# Side-chain replacements in a nanobody against a PWWP domain

A surface that mixes aromatic rings with exposed backbone poses a double chemical problem: a binder must cover the nonpolar groups closely while finding partners for the polar ones it shields from water. The target here, a PWWP domain-containing protein from Pancrustacea, presents such a surface, and the binder is a nanobody (VHH). All structures and binding effects described here are computed, not measured at the bench.

Target sequence: MTEGYKLGDLVWAKMKGFSPWPGRVSIPTPELKHPKKGMSVQCIYFFGTNNYAWIEEHNIKPYQEHKEQLIKSSKSAAFKEACNQIEDYIVHPEVR

Starting nanobody: EVQLVESGGGLVQAGGSLRLSCVASGITISGHPLAWYRQPPGNERDWVATIMGGATAYADSVKGRFTVSRDNAKNTLYLQMNSLEPEDTATYYCWDYLALIWGQGTLVTVSS

A model of the two together, with the target as the first chain:
């Protein structure tokens, strides 16, 4: 078993067409279907856009380990806002 | 029951335009990351466009020609397709990244 993510872990998550994006491993709302057994996905809360998505584990990287490179991966205002939010979250953590 | 239903496909000449719709029922898609994919005949599904919050992204082959949008009041995702080319011929599917459901597809045929 190579799954290394747990609830609350801070990550970079990759969706098609977007730079790697700051997020947090989360529990989906009760109304949503869970992934089929055997799928290697995590539910990720995306900072900045304030939404959830199921992301395949190979599209996820630990936040702090990769921050130096990935925090510079986009110049967009949306990306910078997302990065500001996760950095503020790290300093001022709140229960969701 | 939870469904995504695409519509708006059809036969169009190259250079023409179509607008696809994907209507959700049994679930509210407001706030969900949503995408359009397409499957050309005899090929795999290819990513076309994604909308996530206020942000959008497009495959290089459709940038500048296609526009993804949503109307949350109508629980509907749209794809405006302009300057269509024969290579755009495919069945178009909507996808919900949070509900993990596909629509049944709508066929677009672009003739030269």

Residues are numbered sequentially along each chain, without an antibody numbering scheme. In the starting model, the nanobody's CDR1 meets target L32, Y52 and A53, while CDR2 gathers around target F18 and framework W47 touches target K16 and G17. CDR3 hydrogen-bonds to target W54 and makes nonpolar contacts around it. Each variant is compared with its parent, the best design up to that point, and every replacement is in the nanobody.

## P33→K

With P33→K in CDR1, the nanobody is predicted to bind much more weakly. The parent's proline rests against Y52 and A53 on a target strand, whereas the variant has no reliable modelled placement. A long, charged side chain probably fits poorly where a compact ring sat.

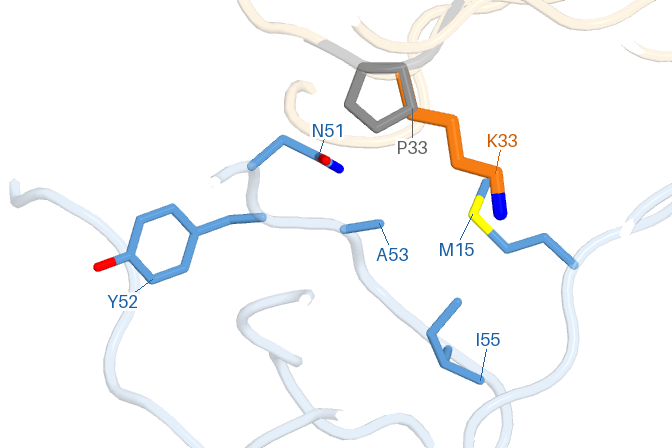
P33→K, overlaid on the parent's pose near target M15, N51, Y52 and A53, with the old side chain gray, the new one orange and target residues blue. Dashes in these pictures mark polar contacts in a single prediction; the text follows the consensus of the predictions, so the two can differ.

## Y97→V

The CDR3 replacement Y97→V is also predicted to bind far more weakly. The tyrosine contacts target M15, and its backbone pairs with that of target W54. With valine, the complex cannot be modelled with confidence. Valine retains the backbone groups needed for pairing, so the missing ring is the likelier cause.

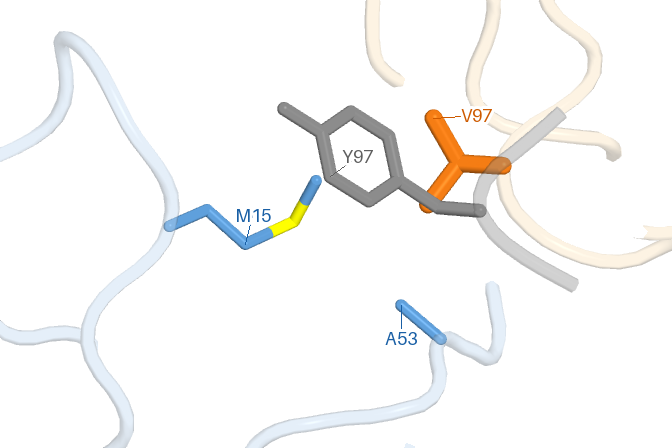
Y97→V beside target M15 and A53.

## P33→Y/Y97→F/L100→W

Combining P33→Y/Y97→F/L100→W gives a variant predicted to bind more weakly. In CDR1, Y33 gives up target Y52, keeps A53, reaches M15 and hydrogen-bonds to the K16 backbone. In CDR3, F97 keeps the backbone pairing but loses target M15, while W100 adds target M39 to the leucine's contacts with P35 and W54.

Elsewhere, the backbones of nanobody G31 and G53 bond to target N51, and nanobody M52 reaches target W21. These added contacts do not explain the decline, and no single replacement can be blamed.

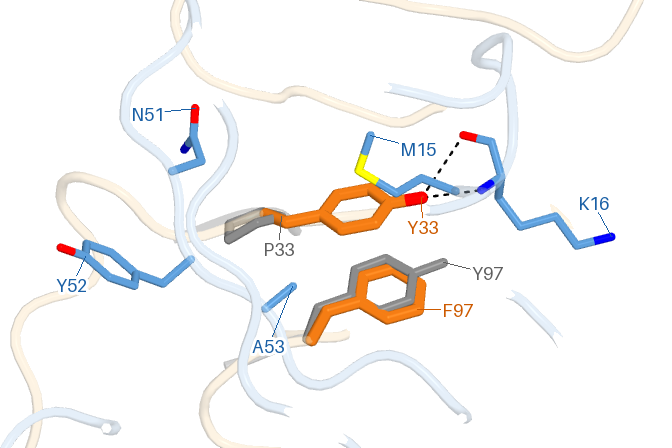
P33→Y and Y97→F among target M15, K16, N51, Y52 and A53.

## A57→N

Much weaker binding is predicted for A57→N in CDR2. The alanine lies against G17 and F18 in a target loop, and asparagine leaves the nanobody without a dependable docked position. Its larger, polar amide may be hard to accommodate where a methyl group allows close approach.

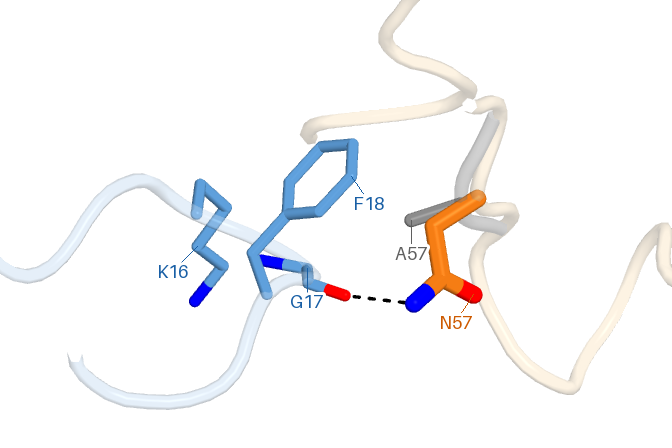
A57→N next to target K16, G17 and F18.

## P33→S/T50→V/L98→V

The variant P33→S/T50→V/L98→V is predicted to bind far more weakly. It alters every CDR: P33 contacts target Y52 and A53, T50 contacts target F18, and L98 covers target L32, Y52 and A53. No convincing complex emerges. Losing the proline ring, removing the threonine hydroxyl or shortening the leucine could each contribute.

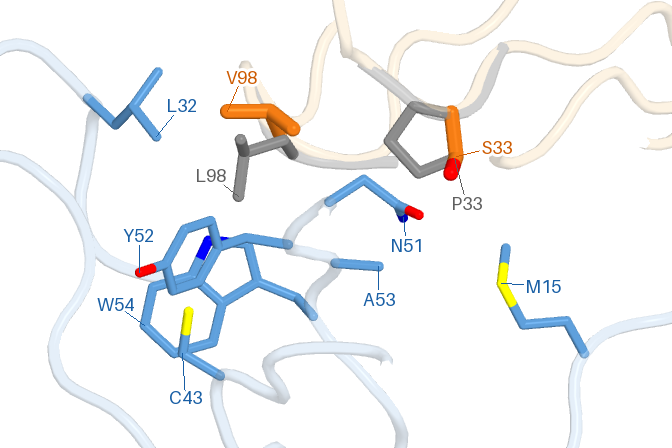
L98→V and P33→S, superimposed on the parent's pose near target M15, L32, C43 and N51 to W54.

## T50→Y

On its own, T50→Y yields a nanobody predicted to bind much more weakly. The CDR2 threonine sits against target F18, but the tyrosine variant finds no well-defined binding mode. Although aromatic rings often pair well, this position may lack the room for one.

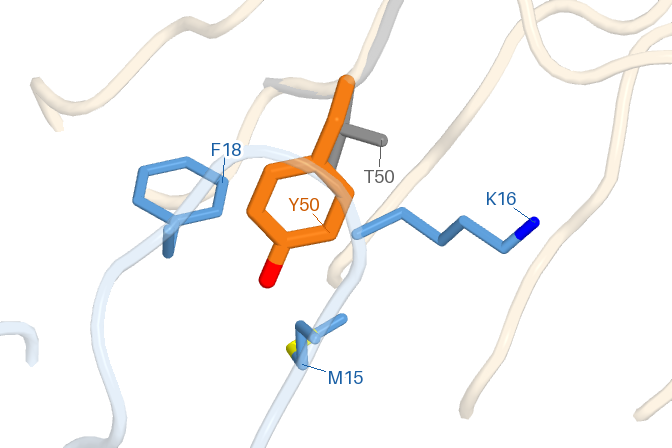
T50→Y, placed on the parent's pose by target M15, K16 and F18.

## L98→P

For L98→P in CDR3, the prediction is again far weaker binding. Besides its nonpolar contacts with target L32, Y52 and A53, the leucine bonds to target W54 through its backbone. The variant's placement is uncertain. Proline has no backbone NH, restricts the loop and has less reach, so it plausibly disturbs both interactions.

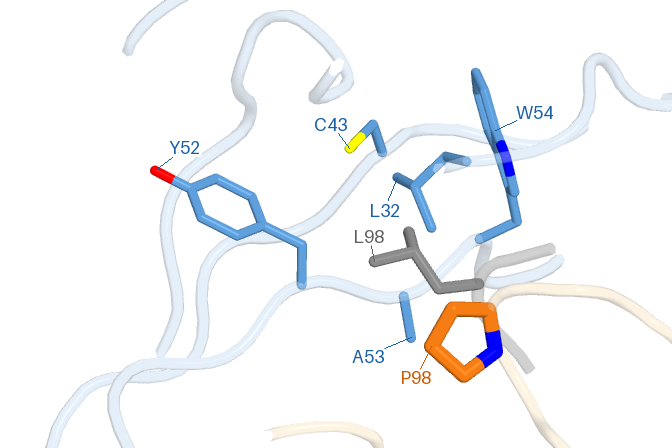
L98→P with target L32, C43, Y52, A53 and W54.

## I27→L/G31→D/Y97→F

With I27→L/G31→D/Y97→F, the nanobody is predicted to bind more tightly, and this variant becomes the parent. In CDR1, L27 lacks the isoleucine's steady contact with target L32, and D31, like the glycine, only grazes target N51. In CDR3, F97 retains target M15 and the W54 backbone pairing and adds K16.

Nanobody T50 gains a hydrogen bond to the target K16 backbone, M52 trades target N51 for W21, and L98 loses target A53. Removing the tyrosine hydroxyl may help the ring settle, but the gain belongs to the set as a whole.

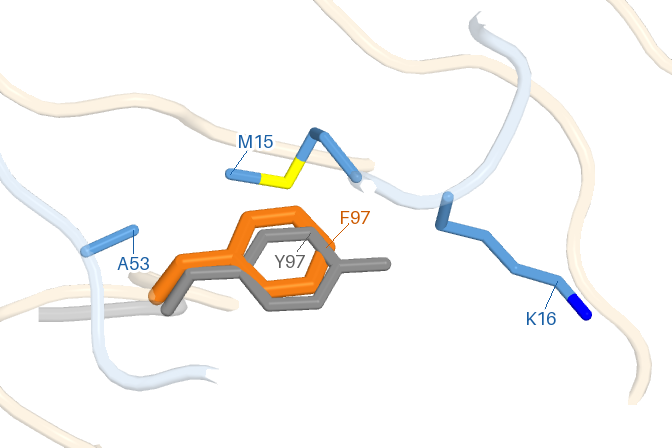
Y97→F alongside target M15, K16 and A53.

## D31→G/A57→N/L100→G

The replacements D31→G/A57→N/L100→G produce a variant predicted to bind much more weakly. No trustworthy model of the complex results. D31 has only a marginal contact with target N51, but A57 meets target G17 and F18, and L100 meets target P35 and W54. Given its earlier effect alone, A57→N may suffice to explain this, though glycine at 100 also removes a nonpolar side chain.

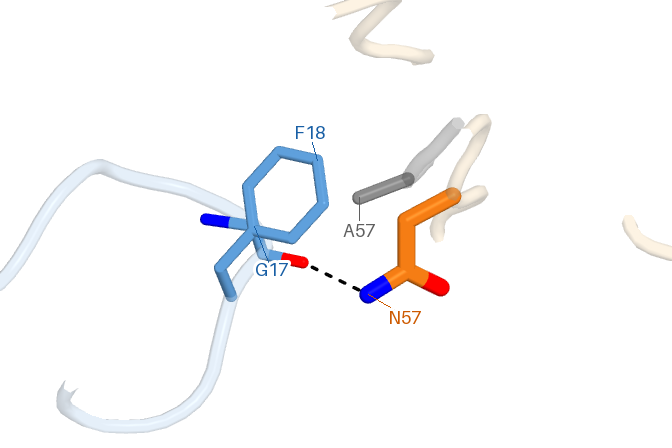
A57→N near target G17 and F18.

## A55→N/F97→Y/L100→M

Far weaker binding is predicted for A55→N/F97→Y/L100→M. In CDR2, N55 touches target F18 as the alanine does, and in CDR3, M100 keeps target P35 and W54. Y97 holds target M15 and the backbone pairing but loses K16. So small a change in contacts does not account for so large a decline, although placing polar groups on a nonpolar surface may play a part.

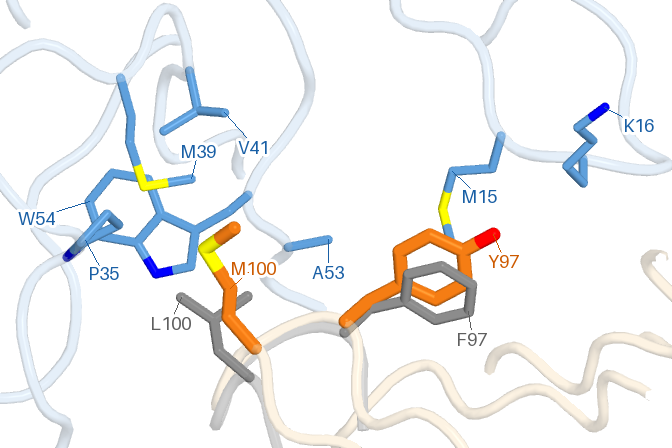
F97→Y and L100→M with target M15, K16, P35, M39, A53 and W54.

## F97→W

Enlarging the CDR3 ring through F97→W gives a nanobody predicted to bind more weakly. Tryptophan preserves the contacts with target M15 and K16 and the backbone pairing with W54. The contacts thus offer no explanation, though the indole may simply fit less well.

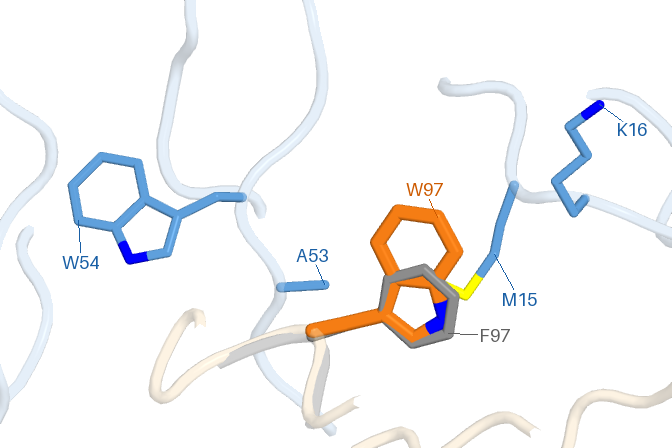
F97→W beside target M15, K16, A53 and W54.

## A57→S/F97→Y/L98→F

The combination A57→S/F97→Y/L98→F is predicted to bind much more weakly. S57 keeps target G17 and F18 and adds a hydrogen bond to the G17 backbone. F98 retains the leucine's interactions and reaches target A53, as nanobody P33 now does, while Y97 again loses target K16. The new contacts bring no net benefit. Restoring tyrosine has now twice accompanied a large decline, but only alongside other replacements.

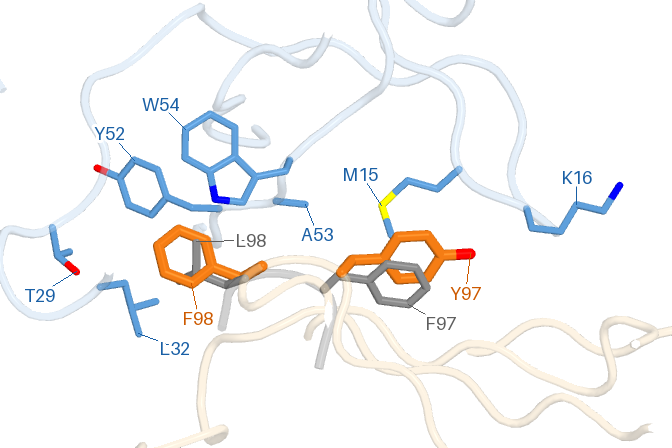
L98→F and F97→Y among target M15, K16, L32, Y52, A53 and W54.

## A55→L

A55→L in CDR2 is predicted to bind more tightly and is carried into the new parent. Alanine reaches only target F18, whereas leucine also meets W21, T49 and the helical residue A78. Nanobody M52 loses its own contact with target W21. The longer, branched side chain probably fills a largely nonpolar space that alanine leaves open.

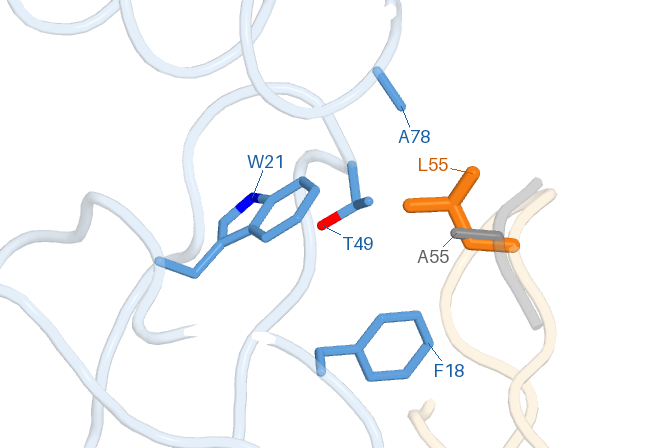
A55→L with target F18, W21, T49 and A78.

## F97→W with leucine at 55

Repeated in this parent, F97→W is again predicted to bind more weakly. Here the phenylalanine contacts target M15 without K16, so tryptophan actually adds K16 while keeping M15 and the backbone pairing. That gain does not explain the outcome, but the repetition suggests that the smaller ring suits this position better.

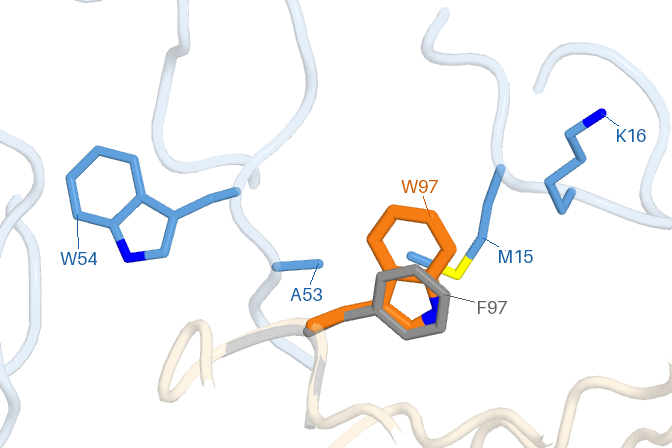
F97→W in the L55 parent, near target M15, K16, A53 and W54.

## T50→I

The nanobody carrying T50→I is predicted to bind far more weakly. In this parent, the threonine contacts target F18 and hydrogen-bonds to the K16 backbone, while the isoleucine variant cannot be placed reliably. Isoleucine keeps the branching but adds bulk and lacks the hydroxyl. Together with the tyrosine result, this points to a need for a small side chain, perhaps a polar one.

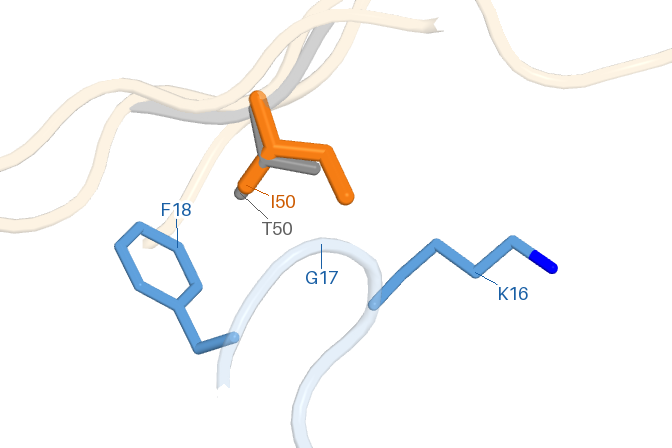
T50→I, overlaid on the parent's pose next to target K16, G17 and F18.

## T56→V

With T56→V in CDR2, the nanobody is predicted to bind about as tightly as the parent, which is retained. Both side chains merely brush target F18, although nanobody M52 regains target W21 in the variant. Exchanging a hydroxyl for a methyl group seems to matter little at this edge of the interface.

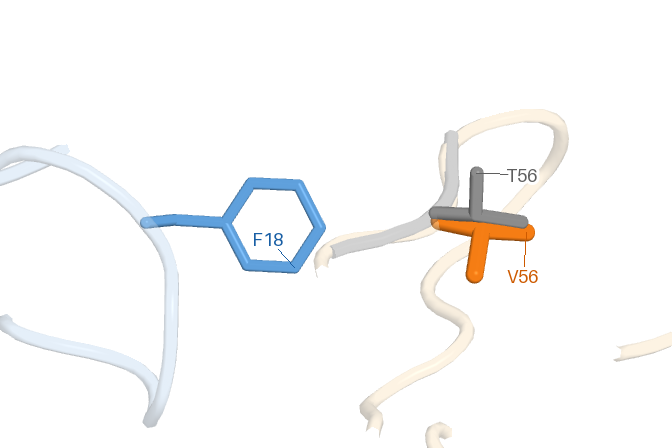
T56→V beside target F18.

## L100→E

Much weaker binding is predicted when CDR3 carries L100→E. Leucine spans target P35 and W54, whereas glutamate keeps only W54. The loss probably reflects both reduced nonpolar coverage and the cost of partly shielding a carboxylate from water, with no salt bridge to compensate.

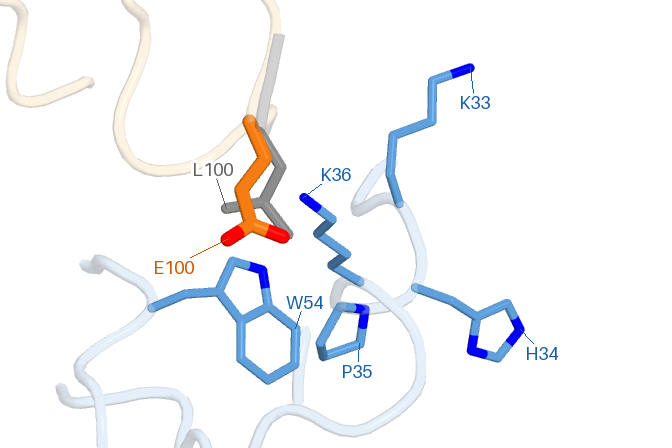
L100→E near target K33, H34, P35, K36 and W54.

## P33→T

P33→T in CDR1 gives a variant predicted to bind more tightly, and it becomes the parent. The proline at this stage contacts target M15, N51 and Y52 without hydrogen bonding. Threonine keeps M15, bonds to N51, and engages the Y52 backbone through both its own backbone and its side chain. Nanobody D31 now also lies against target Y52 and pairs with its backbone.

Elsewhere, nanobody M52 exchanges target M15 for W21, W47 loses target G17, and T50 loses its bond to target K16. The likely advantage is that threonine supplies a backbone NH and a hydroxyl in a compact residue. Lysine also has the NH, so that alone seems insufficient, and serine appears only with other replacements.

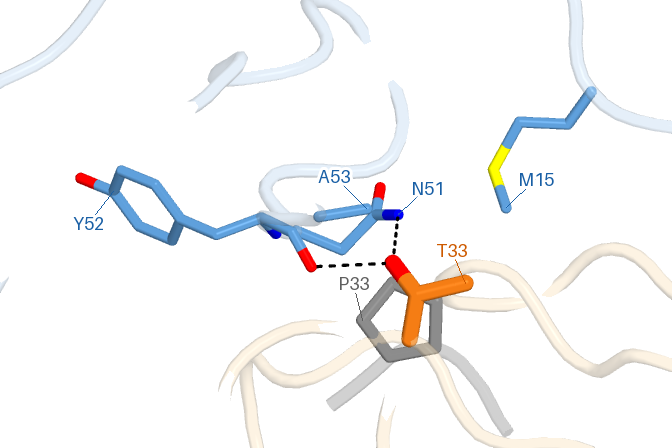
P33→T with target M15, N51, Y52 and A53.

## L55→F

With L55→F, the nanobody is predicted to bind more weakly, so leucine stays. Phenylalanine keeps target T49 and A78 but loses F18 and W21. The rigid ring apparently cannot follow the contours of the space that leucine occupies.

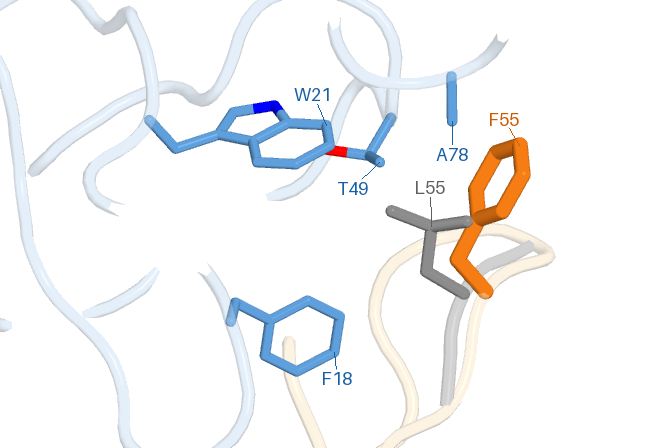
L55→F among target F18, W21, T49 and A78.

## The resulting design

The best design carries I27→L/G31→D/P33→T/A55→L/Y97→F. It is predicted to bind much more tightly than the starting nanobody, and its interface is modelled with confidence.

Final nanobody: EVQLVESGGGLVQAGGSLRLSCVASGLTISDHTLAWYRQPPGNERDWVATIMGGLTAYADSVKGRFTVSRDNAKNTLYLQMNSLEPEDTATYYCWDFLALIWGQGTLVTVSS

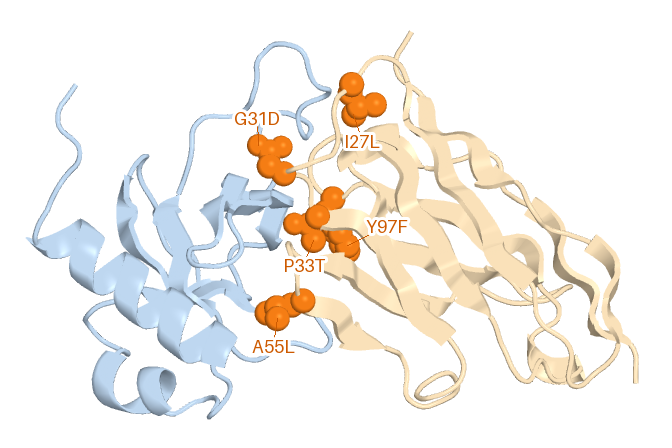
The whole final complex, with the target pale blue, the nanobody pale orange and side chains that differ from the start as orange spheres.

## What the target asks of a binder

Along the target strand from N51 to W54, the predictions favor backbone pairing supported by well-fitted side chains. Nanobody D31 and T33 bond to target Y52, and F97 and L98 bond to target W54. Position 33 does best with compact, hydrogen-bonding threonine. Position 97 favors a six-membered aromatic ring against target M15, with phenylalanine in the best design, and leucines at 98 and 100 cover target L32, Y52, P35 and W54.

Around target F18, the predictions favor small residues at nanobody positions 50 and 57, namely threonine and alanine, and a leucine at 55 that extends to target W21, T49 and A78. Nanobody M52 shares this patch but is never varied, and position 56 tolerates valine.

The predictions argue against lysine at 33, bulkier residues at 50, phenylalanine at 55, asparagine at 57, valine or tryptophan at 97, proline at 98 and glutamate at 100. Extra contacts alone are a poor guide, since several variants gain them and are still predicted to bind more weakly.